Reading a nanobody interface with Thena_0803

The starting design is a nanobody (VHH) of 124 residues, modelled against the bacterial UPF0235 protein Thena_0803. The structures and binding outcomes described here all come from computational prediction, and none is a measurement.

Target sequence: MDYKIELKVTPNAKKESIEIKDGKIYCKVSAPPEDGKANRRVIELISEFFDCKRKDVEIFSGEKSKNKILLIKSENIFKKIKGWEQ

Starting design: QVQLVESGGGLVQAGGSLKVSCAASGRFSSNYDEAWFRQAPGKEREFVSGILLSVLQAYADSVKGRFTISRDNTKNTVSLQMDSLKPEDTAVYYCAATPEEPDDPYEPELWKYWGQGTQVTVSS

This is the structural model for those sequences.
Amino acid sequence: MDYKIELKVTPNAKKESIEIKDGKIYCKVSAPPEDGKANRRVIELISEFFDCKRKDVEIFSGEKSKNKILLIKSENIFKKIKGWEQ
Amino acid sequence: QVQLVESGGGLVQAGGSLKVSCAASGRFSSNYDEAWFRQAPGKEREFVSGILLSVLQAYADSVKGRFTISRDNTKNTVSLQMDSLKPEDTAVYYCAATPEEPDDPYEPELWKYWGQGTQVTVSS
Repeated sequence: MDYKIELKVTPNAKKESIEIKDGKIYCKVSAPPEDGKANRRVIELISEFFDCKRKDVEIFSGEKSKNKILLIKSENIFKKIKGWEQ
Repeated sequence: QVQLVESGGGLVQAGGSLKVSCAASGRFSSNYDEAWFRQAPGKEREFVSGILLSVLQAYADSVKGRFTISRDNTKNTVSLQMDSLKPEDTAVYYCAATPEEPDDPYEPELWKYWGQGTQVTVSS
């Protein structure tokens, strides 16, 4: 089973966070958007929060956009999101 | 209650593409899980793809990389874009929805609402 998630990314945030609202994941990172810094931090945050390996998280589309789709190759994300929303 | 209406089925040649859509109406909520199942002759109904837990787009291994699920929240419509179709994809495709978040979303009996199905036929 492969999973995709839609994210909205806010770079340069004062406080990092992951929030699920209205069917979308909002990801705030403190890293700047330049030189792929925000993207690397997004992958780190997502893999850490959902207890996945970084190699199992890829940016599927929106590499240069605040609106991204990530590909997750781990069943762990389903169980973590289910437990998180409970 | 909830009504689900599928559309877009048809006959295509192998390698072709088809889009099926499911319109939800009635007492439907955007936090329902929604999925596509399919059933080929002589086989059990199987999970194809779904929008689960509001945020996960899930794909069965048999269709990953070829199928894309999407939702239009303004129309309460879920669509399945099926590319690179194979004869093995021939089935009746069913839209399903449930307000309860099932522990095993792959089990058809855990889904509360079903559409009538739409036939997809892929010729060799």

Residues are numbered sequentially along each chain, without an antibody numbering scheme. The binder's CDR2 lies along the target's first strand, with backbone hydrogen bonds from binder Gln57 and Tyr59 to target Lys4 and Asp2. Binder Leu52, Leu53, Val55 and Leu56 cover a largely hydrophobic patch that includes target Tyr3 and Ile25, on strands, and Ile77, Phe78 and Ile81, on a helix. CDR3 reaches the same helix around Lys82, while framework residues meet the target's N-terminus.

Each variant is compared with the working design, meaning the best so far, which begins as the starting design.

Q: What happens when the binder's Ala58, in CDR2, is changed to Met?

A: The variant ranks worse. Ala58 rests against target Met1 and Tyr3, between the binder residues that pair with the target's strand. With Met, the model cannot place the binder reliably, so there are no new contacts to read. A plausible inference is that the longer side chain lacks room where the backbones run so close. Ala58 stays.

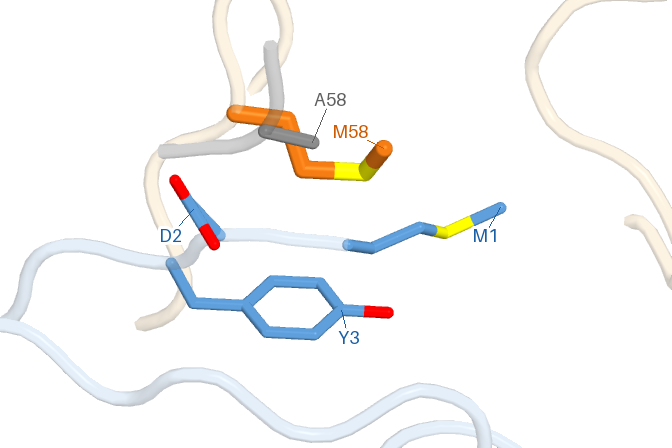
Ala58 to Met near target Met1, Asp2 and Tyr3, with the old side chain in gray, the new one in orange and target residues in blue. These views use one predicted model apiece and draw its polar contacts as dashes; the description keeps to bonds found in a majority of the models.

Q: How does Leu56 to Gln, in CDR2, fare?

A: This mutation is expected to hurt badly. Leu56 nestles among target Tyr3, Ile77, Phe78 and Ile81, whereas the Gln variant has no dependable modelled position. Gln is similar in size but ends in a polar amide, which is probably costly to bury among hydrophobic side chains. Leu56 is kept.

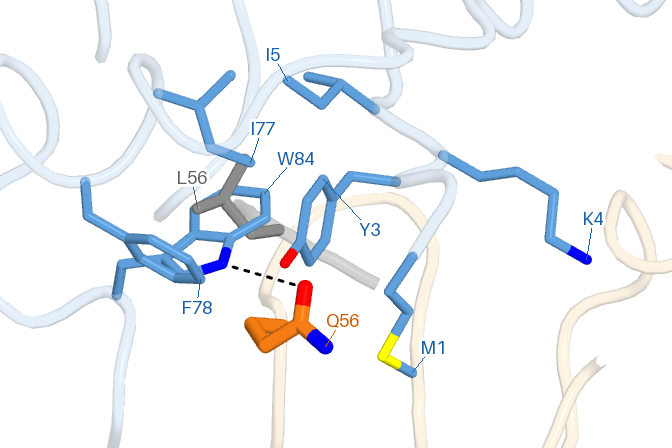
Leu56 to Gln, with target residues including Tyr3, Ile77 and Phe78.

Q: What is the effect of Ser29 to Val, in CDR1?

A: The modelled interaction gets stronger. Neither Ser nor Val makes lasting contact with the target, so the contacts do not explain the gain. An indirect effect on loop shape is possible but unproven. Val29 joins the working design.

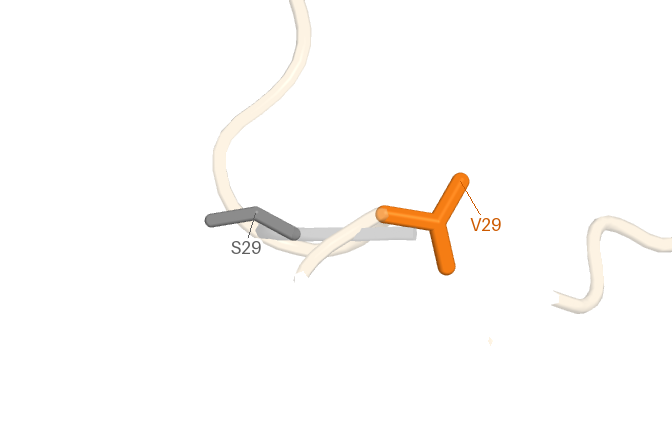
Ser29 to Val, with the old binder laid onto the new pose and no target residue near enough to draw.

Q: How does Asp103 to Ser, in CDR3, compare?

A: It ranks worse. Asp103 forms a salt bridge with target Lys82, which the short, neutral Ser only grazes. Binder Leu53 also loses contact with target Phe78 and Lys82, and binder Val55 with Ile81. The hydrogen bond from binder Gln57 to target Glu6, which comes and goes between models, reappears without making up the difference. The charge pair may help hold the binder against the helix, and Asp103 remains.

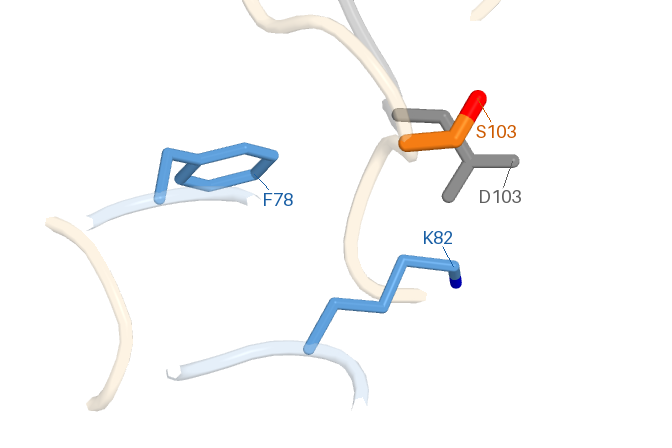
Asp103 to Ser beside target Phe78 and Lys82.

Q: What follows from Pro102 to Tyr, in CDR3?

A: The modelled interaction gets weaker. In the working design, Pro102 only brushes target Phe78 and Lys82. Tyr102 hydrogen bonds to Lys82 through its backbone, which requires no aromatic ring. Elsewhere, binder Ala58 loses contact with target Met1, and binder Glu101 no longer sits near the like-charged Glu85. The bulky ring may shift the binder, though the contacts give no clear cause. Pro102 stays.

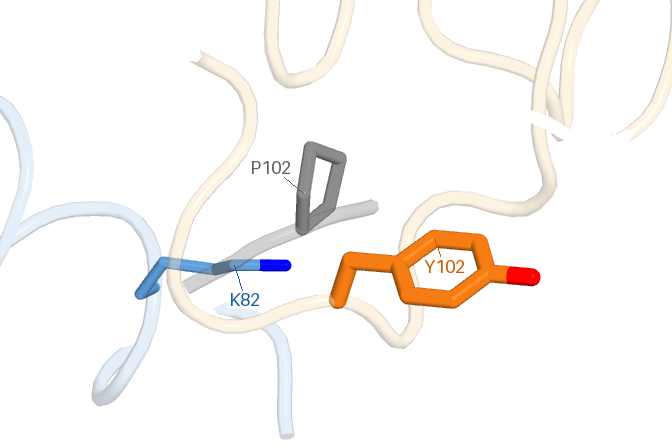
Pro102 to Tyr beside target Lys82.

Q: And Pro102 to Gly?

A: The ranking is about the same. Gly102 also makes a backbone hydrogen bond to target Lys82, while binder Glu101 loses its own, and binder Glu100 replaces Glu101 near target Glu85. The loop seems to trade equivalent contacts. Since Tyr and Gly share the bond but differ in outcome, bulk is a likelier problem for Tyr than the loss of proline's rigidity. The working design keeps Pro102.

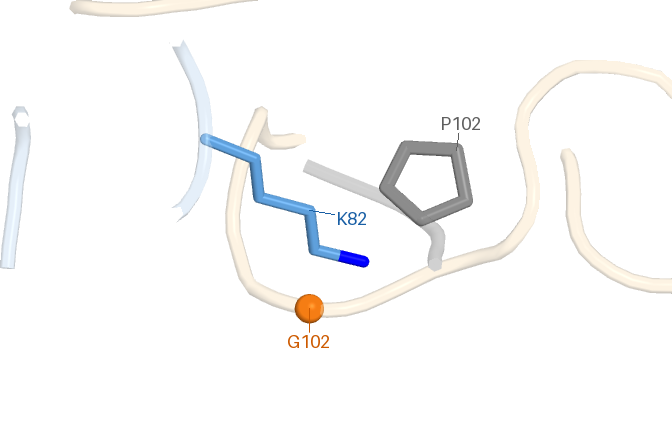
Pro102 to Gly near target Lys82, with the old binder laid onto the new pose.

Q: What does Leu56 to Ala do?

A: The variant ranks far worse. The contacts of Leu with target Tyr3, Ile77, Phe78 and Ile81 give way to an uncertain placement of the whole binder. Ala is nonpolar, but its methyl group presumably leaves much of the pocket empty. Together with Gln, this suggests that both size and hydrophobicity matter. The mutation is dropped.

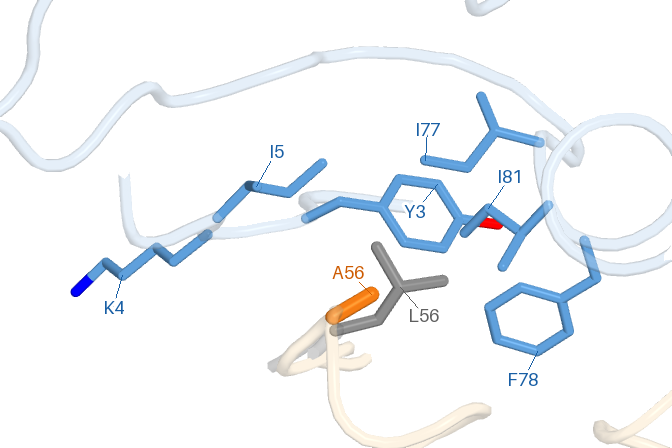
Leu56 to Ala among target residues including Tyr3, Ile77, Phe78 and Ile81.

Q: What happens when Leu53 to Phe and Val55 to Ile are made together in CDR2?

A: The modelled interaction gets much stronger. Phe53 keeps the contacts of Leu with target Phe78, Ile81 and Lys82, using a broader, flatter side chain. Ile55 retains target Gly23, Ile25 and Ile81, gives up Lys24 and reaches Ile20. Binder Gln57 regains its hydrogen bond to target Glu6, and binder Glu101 settles against Glu85. Fuller coverage of the hydrophobic patch is a reasonable explanation, but neither mutation is tested alone, so the credit cannot be divided. Both are carried forward.

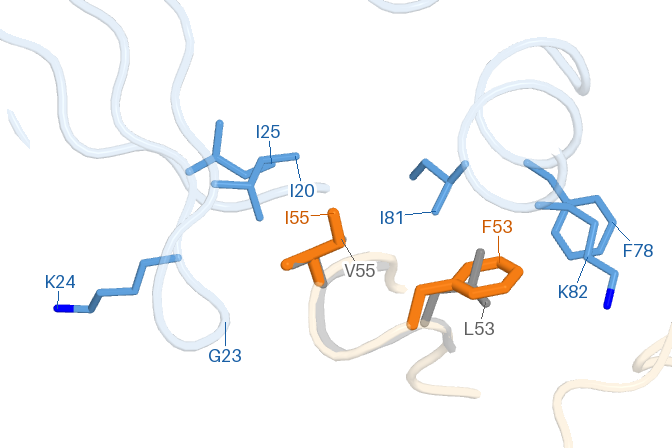
Leu53 to Phe and Val55 to Ile, with target residues including Ile20, Ile25, Phe78, Ile81 and Lys82.

Q: How does Leu56 to Phe turn out?

A: It is expected to hurt greatly. The ring keeps target Tyr3, Ile77 and Ile81 and reaches Ile5 and Phe50, but loses Phe78. Other contacts disappear too: binder Ile55 with target Ile81, binder Glu101 with Glu85, and the close packing of binder Lys64 with Asp2. The ring apparently fits only at its neighbors' expense, so touching additional residues need not mean a better fit. Leu56 is retained.

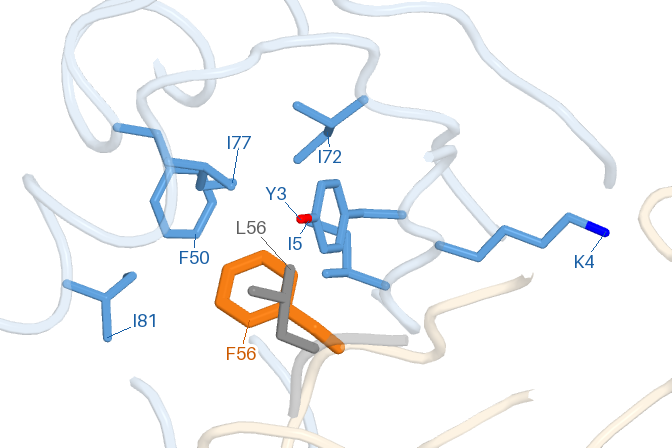
Leu56 to Phe, with target residues including Tyr3, Ile5, Phe50, Ile77 and Ile81.

Q: What about Leu56 to Gly?

A: Gly ranks far worse, and the model finds no trustworthy arrangement for the complex. Nothing remains to fill the space between target Tyr3, Ile77, Phe78 and Ile81, and the added flexibility may also loosen CDR2. The working design is unchanged.

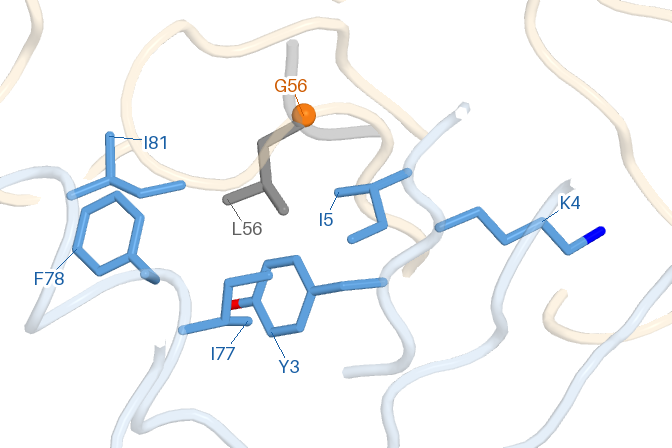
Leu56 to Gly near target Tyr3, Ile77, Phe78 and Ile81, with the variant laid onto the earlier design's pose.

Q: What is the result of Gln57 to Glu, in CDR2?

A: The modelled interaction gets much weaker. Glu57 preserves both the backbone pairing and the packing with target Lys4, but the hydrogen bond to target Glu6 vanishes. Binder Glu101 also loses its packing against Glu85. The amide of Gln can donate a hydrogen bond to a carboxylate, whereas charged Glu cannot and would tend to repel it. That probably outweighs any attraction to Lys4, and Gln57 stays.

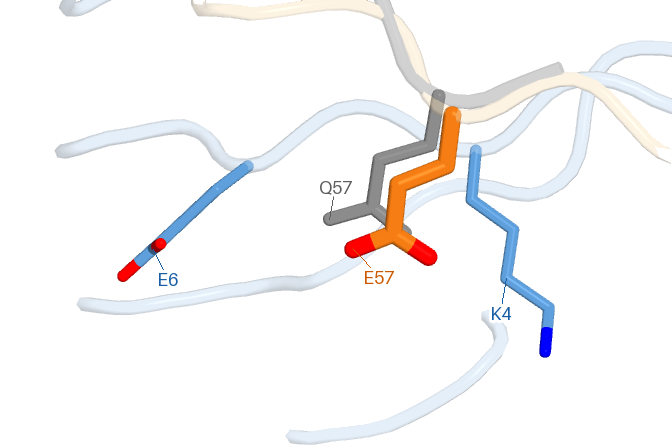
Gln57 to Glu beside target Lys4 and Glu6.

Q: How does Glu101 to Asp, in CDR3, compare?

A: There is no appreciable change in ranking. Both side chains lie against target Glu85 and put a negative charge near it. Shortening the side chain leaves that relationship intact, which fits the outcome. Glu101 is kept.

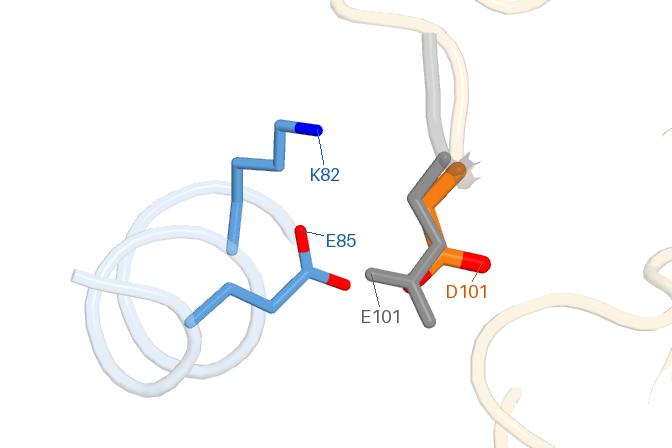
Glu101 to Asp near target Lys82 and Glu85.

Q: What does Tyr106 to Leu, in CDR3, bring?

A: This mutation is expected to help. Tyr106 touches target Met1 and hydrogen bonds to Tyr3, while Leu keeps only the Met1 contact. The hydrogen bond is evidently dispensable in the model. A smaller aliphatic side chain may sit more easily beside methionine, though the contacts alone do not account for the gain. Leu106 enters the working design.

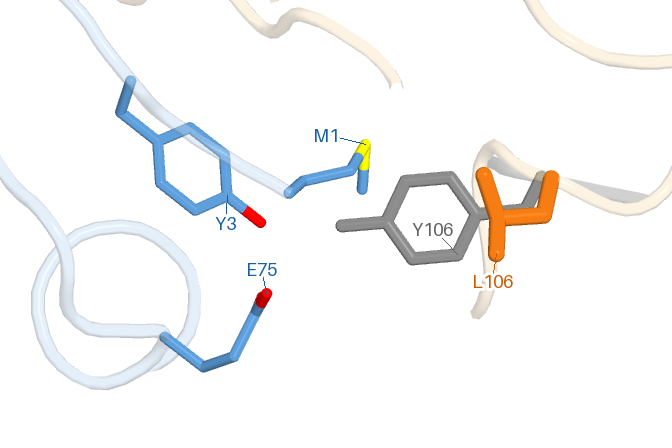
Tyr106 to Leu, with target Met1, Tyr3 and Glu75.

Q: How does Phe53 to Trp fare?

A: The variant ranks far worse. Trp keeps the contacts with target Phe78, Ile81 and Lys82 and adds Glu85, so no lost contact explains the drop. The larger ring system may fit awkwardly against the helix as it extends toward charged surface. Phe53 remains.

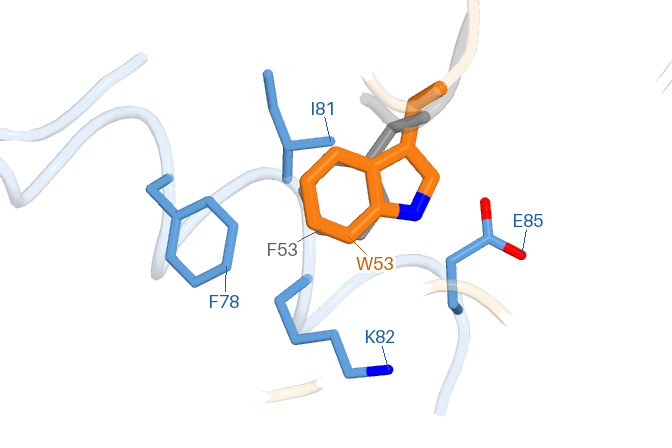
Phe53 to Trp against target Phe78, Ile81, Lys82 and Glu85.

Q: What happens with Leu56 to Pro?

A: The mutation is expected to hurt severely, and the binder's placement becomes unreliable. Proline's compact ring is unlikely to reach into the pocket formed by target Tyr3, Ile77, Phe78 and Ile81 as Leu does. It may also distort the backbone just before the strand pairing at binder Gln57. Leu56 stays.

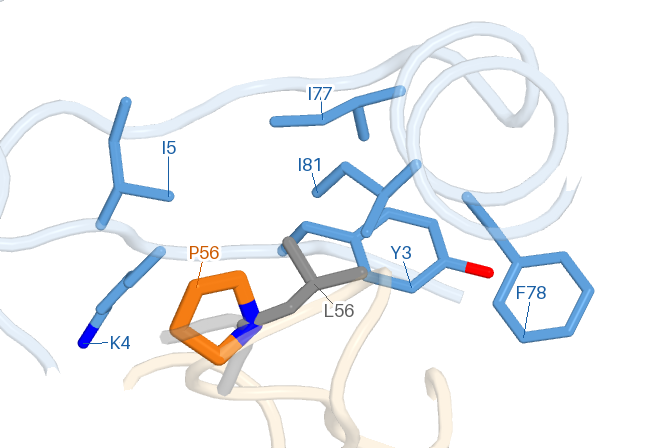
Leu56 to Pro near target Tyr3, Ile77, Phe78 and Ile81, with the variant laid onto the earlier design's pose.

Q: What is the effect of Leu106 to Val?

A: The two rank about equally. Val touches target Met1 just as Leu does, suggesting that a modest aliphatic side chain is enough here and its exact length matters little. The working design keeps Leu106.

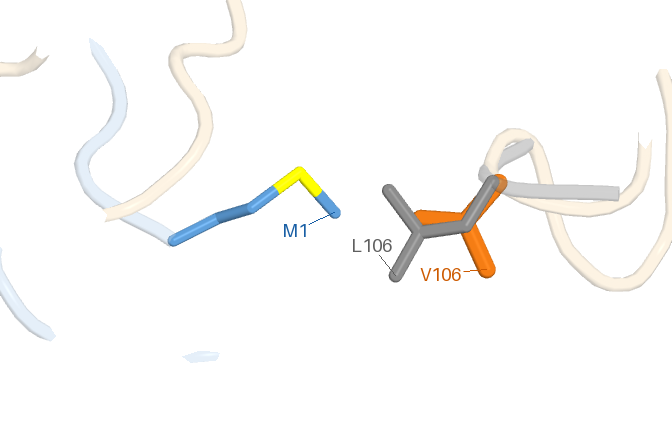
Leu106 to Val beside target Met1.

Q: What comes of Glu101 to Arg?

A: The modelled interaction is essentially unchanged. Arg replaces the like-charge pairing with target Glu85 with a salt bridge, which looks favorable on paper. Yet Glu, Asp and Arg all rank similarly, perhaps because water screens charges at this edge of the interface. Glu101 is retained.

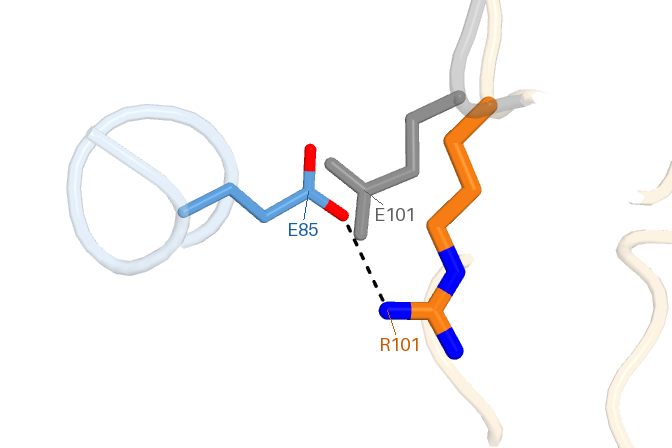
Glu101 to Arg beside target Glu85.

The best design overall carries Ser29 to Val, Leu53 to Phe, Val55 to Ile and Tyr106 to Leu. It ranks far better than the starting design, and its interface is predicted with confidence.

Final design: QVQLVESGGGLVQAGGSLKVSCAASGRFVSNYDEAWFRQAPGKEREFVSGILFSILQAYADSVKGRFTISRDNTKNTVSLQMDSLKPEDTAVYYCAATPEEPDDPLEPELWKYWGQGTQVTVSS

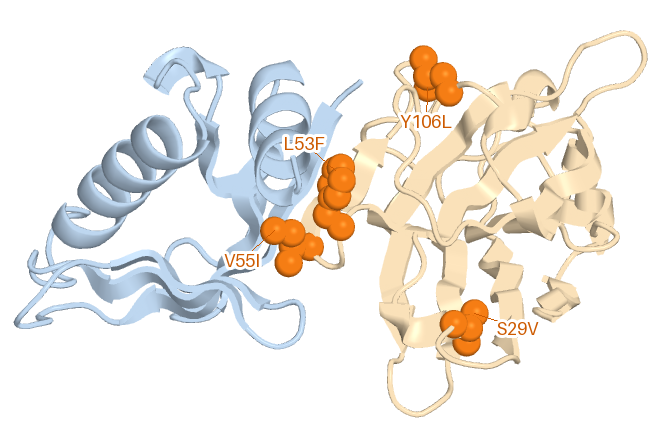
The whole final complex, with the target in pale blue, the binder in pale orange and side chains that differ from the start as orange spheres.

For this target, the predictions favor a closely fitted hydrophobic CDR2 beside a paired strand. Binder position 56 wants Leu in the pocket of target Tyr3, Ile77, Phe78 and Ile81, with the smaller, polar and aromatic replacements tried all ranking far worse. Phe53 and Ile55 are favored as a pair over the neighboring patch. Along the strand, the models prefer Gln57 facing target Glu6 and a small Ala58. In CDR3, they favor Asp103 opposite target Lys82 and Leu or Val at 106 against Met1, while charge at 101 makes little difference. Val29 is favored without any steady target contact. The things to avoid are a negative charge at 57, loss of the salt bridge at 103, and excess bulk such as Trp53, Phe56, Met58 or Tyr102.